Side-chain edits in a nanobody against an Agathobacter Hpt domain

The starting design is a 118-residue nanobody (VHH) that lies against a mostly helical surface of an Hpt domain-containing protein from Agathobacter. All structures and binding outcomes here are computed rather than measured.

Target: MNEIERLREKGCHVDEAIARCGGDDAFYLELVQLALAKERYEGIKLLLETKNYKGAFEAAHALKGVVINLSLTPMEQIAIDMTEKLRPQQPVDLSEDLTALLQWRDSLEACM

Starting design: QVQLVESGGGLVQPGGSLRLSCAASGFFFFFLSINWYRQVPGQGLEWVTSIDTNGKTEYADSVKGRFTVSRDNPKSTVSLQMNSLKPEDTGVYYCMADFKTKSKREHWGQGTQVTVSS

Predicted complex (target, then binder):
Amino acid sequence: MNEIERLREKGCHVDEAIARCGGDDAFYLELVQLALAKERYEGIKLLLETKNYKGAFEAAHALKGVVINLSLTPMEQIAIDMTEKLRPQQPVDLSEDLTALLQWRDSLEACM
Amino acid sequence: QVQLVESGGGLVQPGGSLRLSCAASGFFFFFLSINWYRQVPGQGLEWVTSIDTNGKTEYADSVKGRFTVSRDNPKSTVSLQMNSLKPEDTGVYYCMADFKTKSKREHWGQGTQVTVSS
Repeated sequence: MNEIERLREKGCHVDEAIARCGGDDAFYLELVQLALAKERYEGIKLLLETKNYKGAFEAAHALKGVVINLSLTPMEQIAIDMTEKLRPQQPVDLSEDLTALLQWRDSLEACM
Repeated sequence: QVQLVESGGGLVQPGGSLRLSCAASGFFFFFLSINWYRQVPGQGLEWVTSIDTNGKTEYADSVKGRFTVSRDNPKSTVSLQMNSLKPEDTGVYYCMADFKTKSKREHWGQGTQVTVSS
């Protein structure tokens, strides 16, 4: 079973995203690797830990765009919810959101 | 498909300012580092500035302190604010988008003319 099939079995709507990539499976997978790069998620965690809610909102907004455009479906609602909770740029507890996000990131990375 | 459209060029006196815009179409904007290059008359293309997906910026020495690049992710645009313009800034300014992937995929706009003339 290849990476595309493993992602699909995890619930990702990969056919929609591959179509947006011009049918290029390899290019789609390169973008998925960029989207799942651990530094992105550790960066969001650090912004929250240091109470930089403006930076955290901007990072969550970018993550939402990335996961939706690549149809990383199990992460989409989590990213949407985090973005909306951060939109006021005020203190907010995202520990459950971040835990779920990181678990799905790790699960999808294992498909790669 | 990534498509890039530059705008905002024109004729300006030395010491003046212009603001260039690079509008990206297509769904890939969130993956793109955006670069500005210029074609100066009698010279090849030279790199001017870059802004990555995280908003980190770099500038050529010849424009540091005068030019500012910024990124508006919701609008899928990058702006280049050019202040204290000099005749040597005259040229065609291109935006170029790069995914920074192994397969390297560069996308170029059509260019916008900037003329600094006394």

Numbering is sequential along each chain, with no antibody scheme. In the binder's CDR1, Phe27, Phe28, Phe30 and Phe31 cover a largely nonpolar patch. CDR3 lies along target Asp24, Phe27, Glu30, Leu31 and Leu34, and framework Pro74 meets target His61. Each mutant is made from, and compared with, the best design so far, called the incumbent.

The first mutant is F27Q/F28L/F99I. Binder Phe27 touches target Arg20 and Asn69, Phe28 touches target Cys21, Phe27 and Leu31, and Phe99 shares the latter two. The predicted result is a setback. No reliable pose emerges, perhaps because so much aromatic surface is removed at once.

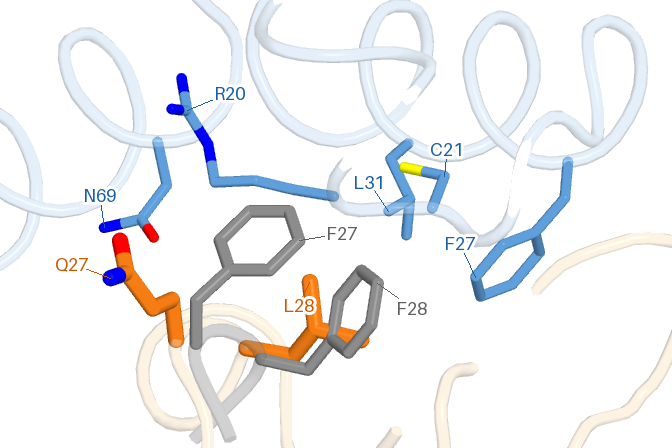
F27Q and F28L near target Arg20, Cys21, Phe27, Leu31 and Asn69, with old side chains gray, new ones orange and target residues blue. Here and below, any dashes link polar atoms that lie close in one sampled model; the discussion ignores those that don't recur across predictions.

In F30D/F31L/T101V, the outgoing Phe30 touches target Ala62 and Gly65, Phe31 touches target Leu31, Val66 and Leu70, and Thr101 touches target Glu30 and Leu34. The target is predicted to find this a far tighter partner, and it becomes the incumbent. Asp30 keeps Ala62, Val101 keeps Glu30, and the new leucine meets target Leu31, Leu34 and Val66. Binder Phe28 gains Asn69 and Leu70, while binder Phe27 loses a backbone hydrogen bond to Asn69. Less bulk may let CDR1 settle better, though no single edit can be credited.

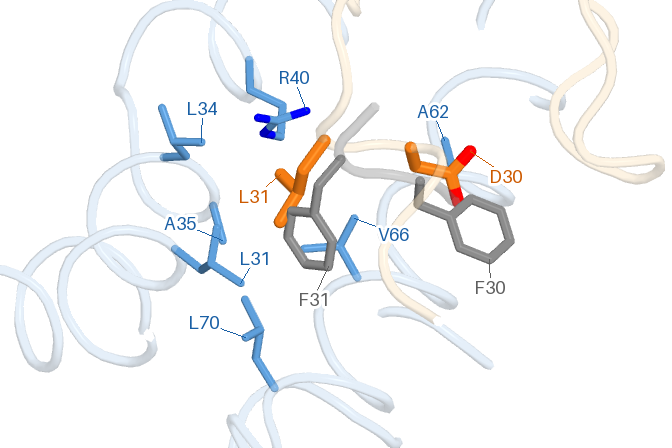
F31L and F30D with target Leu31, Leu34, Ala62, Val66 and Leu70.

F28I/R105I replaces Phe28, now spanning target Arg20, Cys21, Leu31, Asn69 and Leu70, and Arg105, which forms a salt bridge with target Asp24 and touches target Phe27. The mutant shows a large loss in computed affinity. Ile28 keeps only Asn69 and Leu70, and Ile105 only target Phe27. Shorter reach and the missing salt bridge may both contribute.

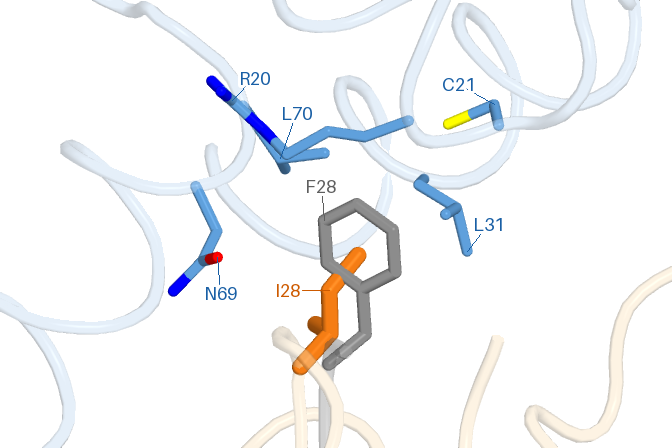
F28I with target Arg20, Cys21, Leu31, Asn69 and Leu70.

F27Q/F28V/F99H changes binder Phe27, which rests on target Arg20, the widely connected Phe28, and Phe99, which sits on target Phe27 and Leu31. It greatly weakens predicted binding. The model cannot place the binder with confidence, plausibly because smaller or more polar groups cover the nonpolar patch poorly.

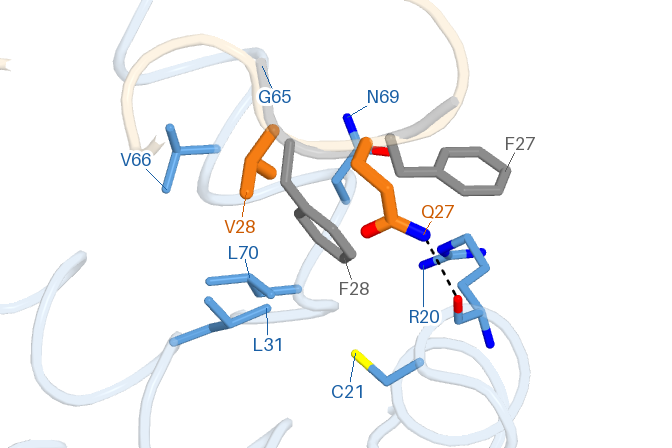
F28V and F27Q with target Arg20, Cys21, Leu31, Asn69 and Leu70.

T53L alters a CDR2 threonine with no consistent target contact. The mutant behaves as an improved binder in the model and is carried forward. Leu53 reaches target Leu34, and binder Asp30 picks up Val66. The added nonpolar contact probably extends the hydrophobic interface.

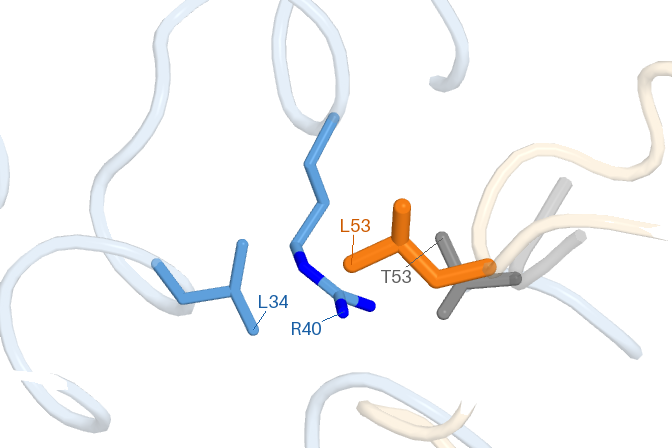
T53L with target Leu34 and Arg40.

F28L/L53F/S103D replaces Phe28 in its broad site, Leu53 on target Leu34, and Ser103, which hydrogen-bonds to target Glu30. The prediction is a setback. Phe53 adds Arg40, but Leu28 loses target Arg20, Cys21 and Leu31. Asp103 keeps only the backbone hydrogen bond and brings negative charge close to target Asp24, so repulsion may compound the lost packing.

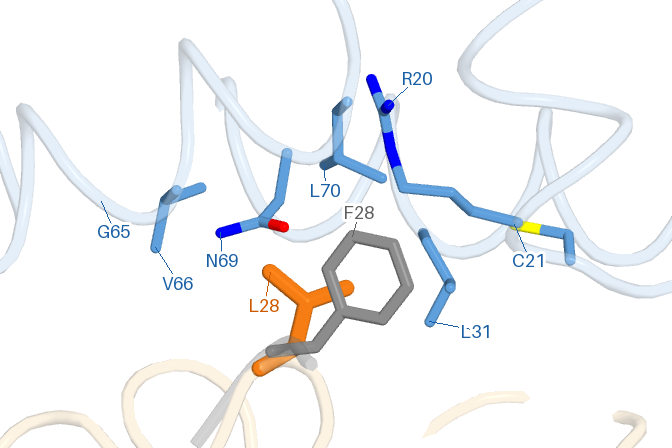
F28L with target Arg20, Cys21, Leu31, Asn69 and Leu70.

In L31F/K100A/V101T, binder Leu31 starts against target Leu31, Leu34, Ala35 and Val66, Lys100 has no stable partner, and Val101 touches target Phe27 and Glu30. The target is expected to find this a much looser partner. Phe31 trades Ala35 for Leu70, Ala100 meets Leu34, and Thr101 loses target Phe27. Binder Phe28 also leaves Arg20 and Leu53 leaves Leu34, suggesting that the larger ring may displace its neighbours.

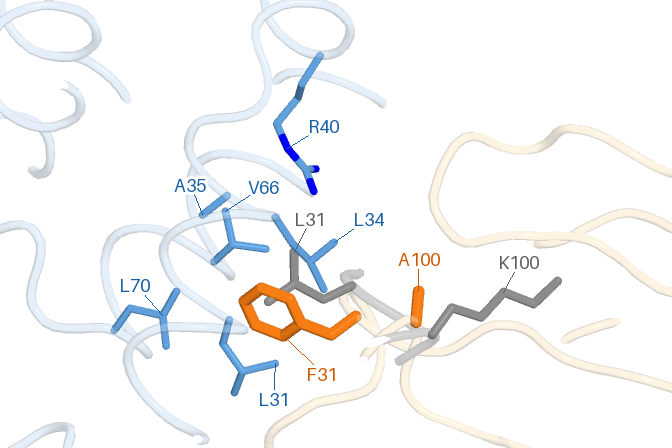
L31F and K100A with target Leu31, Leu34, Ala35, Val66 and Leu70.

K100P changes that same unengaged lysine alone. Computed affinity is about unchanged, and the incumbent stays. Pro100 and Val101 gain target Leu34, while binder Leu31 loses Ala35 and Val101 loses target Phe27. These shifts may simply cancel.

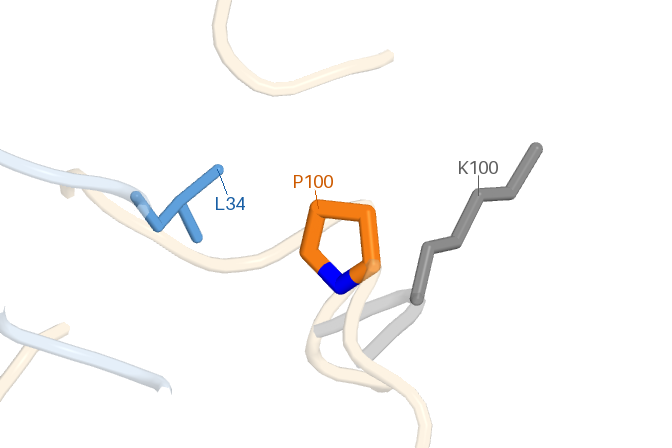
K100P with target Leu34.

L53Y/N54F/F99W replaces Leu53 on target Leu34, Asn54, which hydrogen-bonds to target Glu39, and Phe99 on target Phe27 and Leu31. It sharply weakens modelled binding. Tyr53 adds Arg40, Phe54 lies against Glu39 and Arg40 without the hydrogen bond, and Trp99 keeps the same partners. These contacts do little to explain the loss, although tryptophan may be too bulky here.

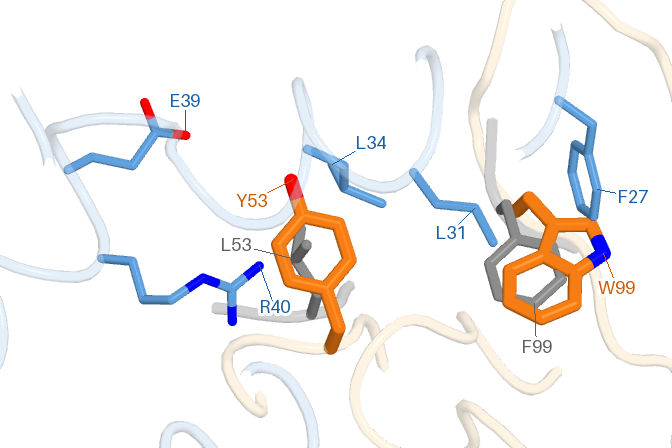
F99W and L53Y with target Phe27, Leu31, Leu34, Glu39 and Arg40.

L31G/F99Y edits binder Leu31, set among target Leu31, Leu34, Ala35 and Val66, and Phe99, on target Phe27 and Leu31. The mutant is modelled as a severely compromised binder, with no dependable pose. Glycine probably leaves a cavity, and the tyrosine hydroxyl may suit its nonpolar surroundings poorly.

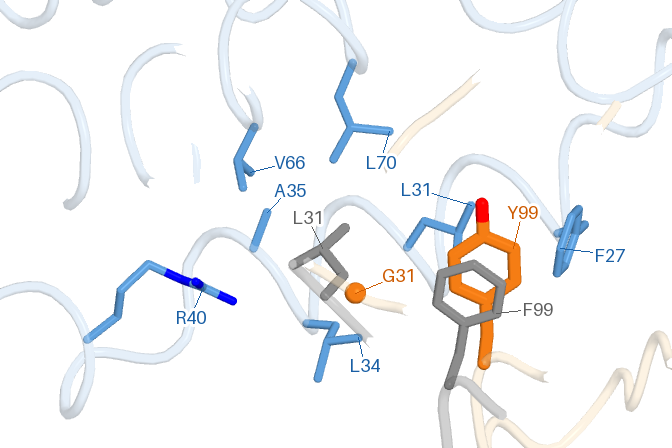
L31G and F99Y with target Phe27, Leu31, Leu34, Ala35 and Val66.

N54Y/E106R replaces Asn54, the hydrogen-bond partner of target Glu39, and Glu106, which has no regular target contact. The predicted result is an improvement, and both edits enter the incumbent. Tyr54 lies against Glu39 and Arg40, Arg106 stays unengaged, and binder Asp30 loses Val66. The ring may help by covering those long side chains, but Phe54 made the same contacts in a losing mutant, and the charge reversal at 106 could also matter.

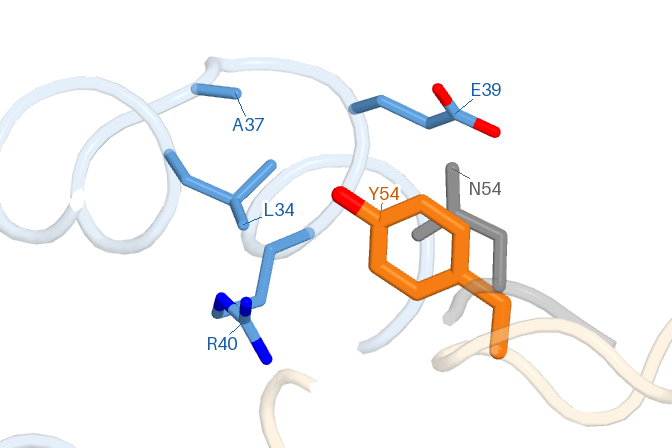
N54Y with target Leu34, Ala37, Glu39 and Arg40.

D30W/L31V/K102N changes Asp30 on target Ala62, binder Leu31 on target Leu31, Leu34 and Val66, and Lys102, which only grazes target Glu30. The target is predicted to find this a far looser partner, and the pose becomes uncertain. Tryptophan may crowd the helix, while valine may fall short of leucine's partners.

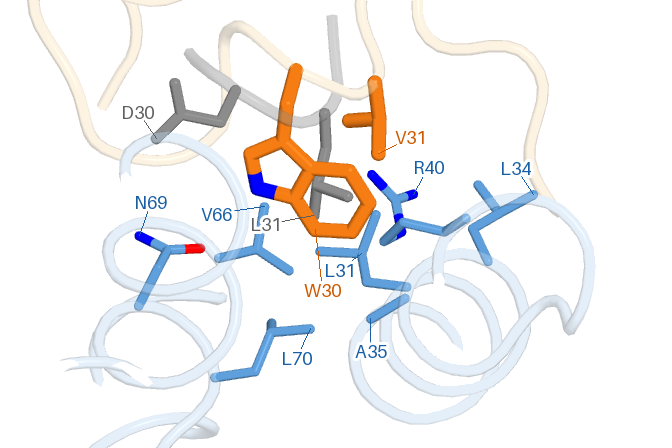
D30W and L31V with target Leu31, Leu34, Val66, Asn69 and Leu70.

D52S alters a CDR2 aspartate that makes no lasting target contact. The mutant shows a loss in computed affinity. Ser52 is equally unengaged, and binder Lys102 gains a backbone hydrogen bond to Glu30, so the contacts leave the loss unexplained.

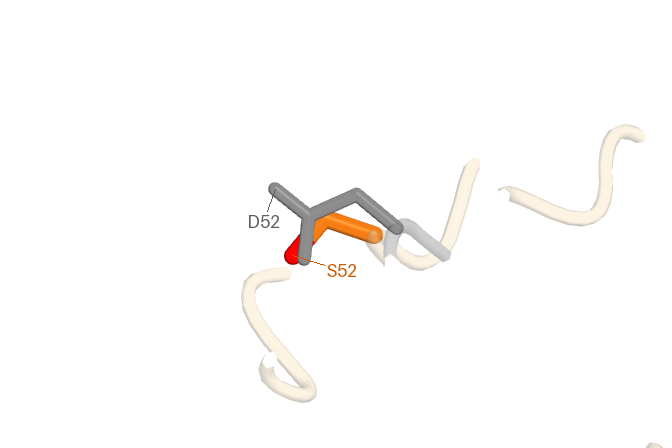
D52S, with no target residue close enough to be drawn.

S33T/D98E/V101T changes Ser33 and Asp98, neither in steady contact, and Val101, on target Phe27 and Glu30. It leaves predicted binding essentially unchanged and is not kept. Thr33 and Glu98 remain unengaged, while Thr101 gives up target Phe27, touches Leu34 and hydrogen-bonds to Glu30. The exchange seems even, which suggests that V101T was not the main cause of the loss in L31F/K100A/V101T.

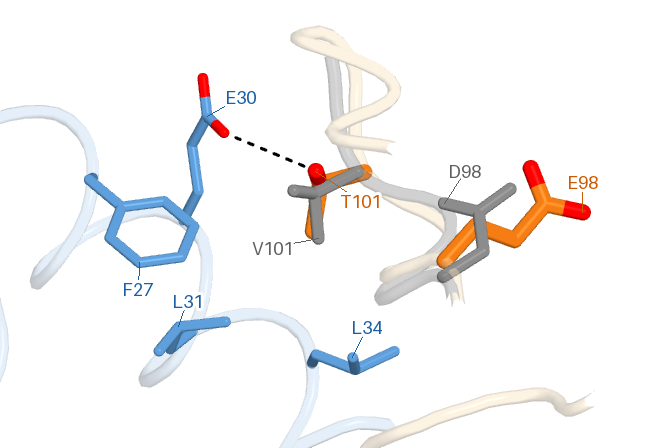
V101T and D98E with target Phe27, Glu30, Leu31 and Leu34.

L31A/R105N shortens binder Leu31, on target Leu31, Leu34 and Val66, and replaces Arg105, on target Asp24 and Phe27. In the model it behaves as a badly compromised binder that cannot be reliably positioned. Alanine probably underfills its site, and asparagine cannot form the salt bridge.

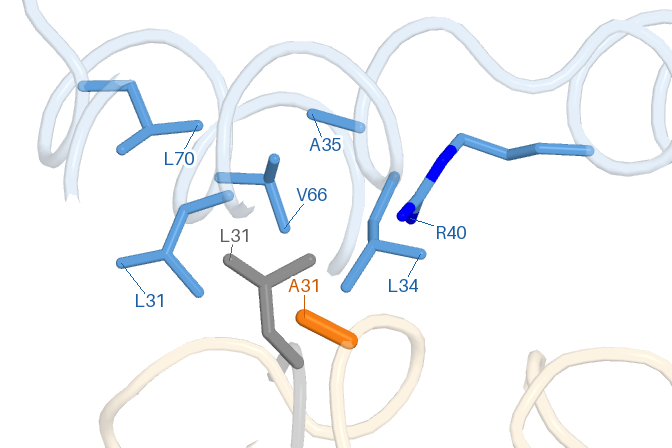
L31A with target Leu31, Leu34, Ala35, Val66 and Leu70.

F99V alone removes the ring that rests on target Phe27 and Leu31. The predicted result is a major setback, with no trustworthy pose. This isolates position 99 as important, probably because valine is too short to cover those residues.

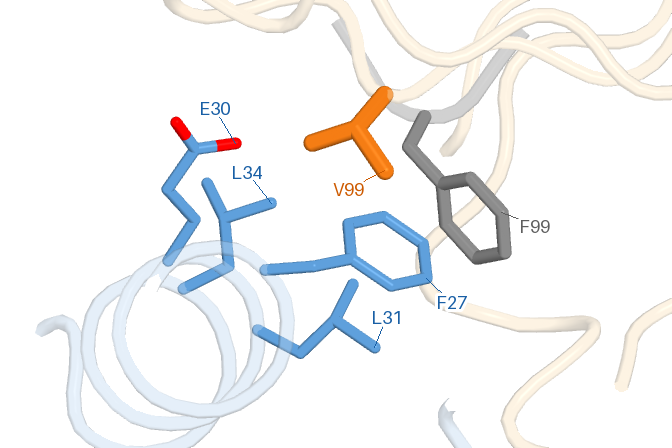
F99V with target Phe27, Glu30, Leu31 and Leu34.

The best design overall carries F30D/F31L/T53L/N54Y/T101V/E106R. Its modelled interface is confident, and it is predicted to bind far better than the start.

Final design: QVQLVESGGGLVQPGGSLRLSCAASGFFFDLLSINWYRQVPGQGLEWVTSIDLYGKTEYADSVKGRFTVSRDNPKSTVSLQMNSLKPEDTGVYYCMADFKVKSKRRHWGQGTQVTVSS

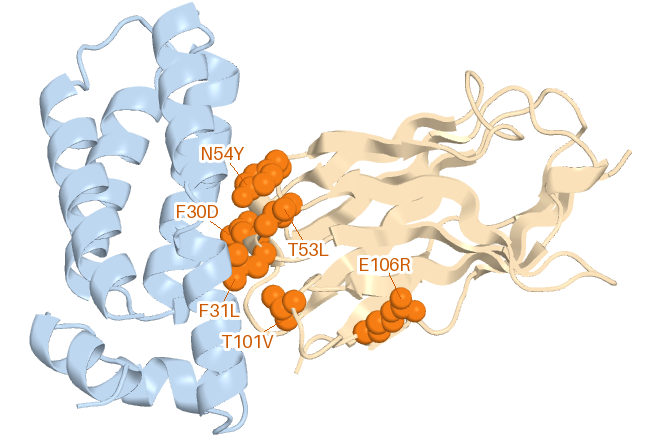
The final complex, with the target pale blue, the binder pale orange and side chains that differ from the start as orange spheres.

The predictions favor a closely fitted hydrophobic centre around target Phe27, Leu31, Leu34, Val66 and Leu70, supplied by binder Phe28, Leu31 and Phe99. Phe99 has the most direct support; the other two were only changed alongside further edits. In CDR2 the predictions favor leucine at 53 against target Leu34 and, less certainly, tyrosine at 54 against target Glu39 and Arg40. At the polar edge, they favor keeping binder Arg105 for target Asp24 and binder Ser103 for target Glu30, along with binder Asp52, whose role is unexplained. Positions 100 and 101 appear more tolerant. The changes to avoid, mostly inferred from combined edits, are smaller side chains at 28, 31 or 99, bulky rings at 30 or 31, larger or more polar rings at 99, and negative charge near target Asp24.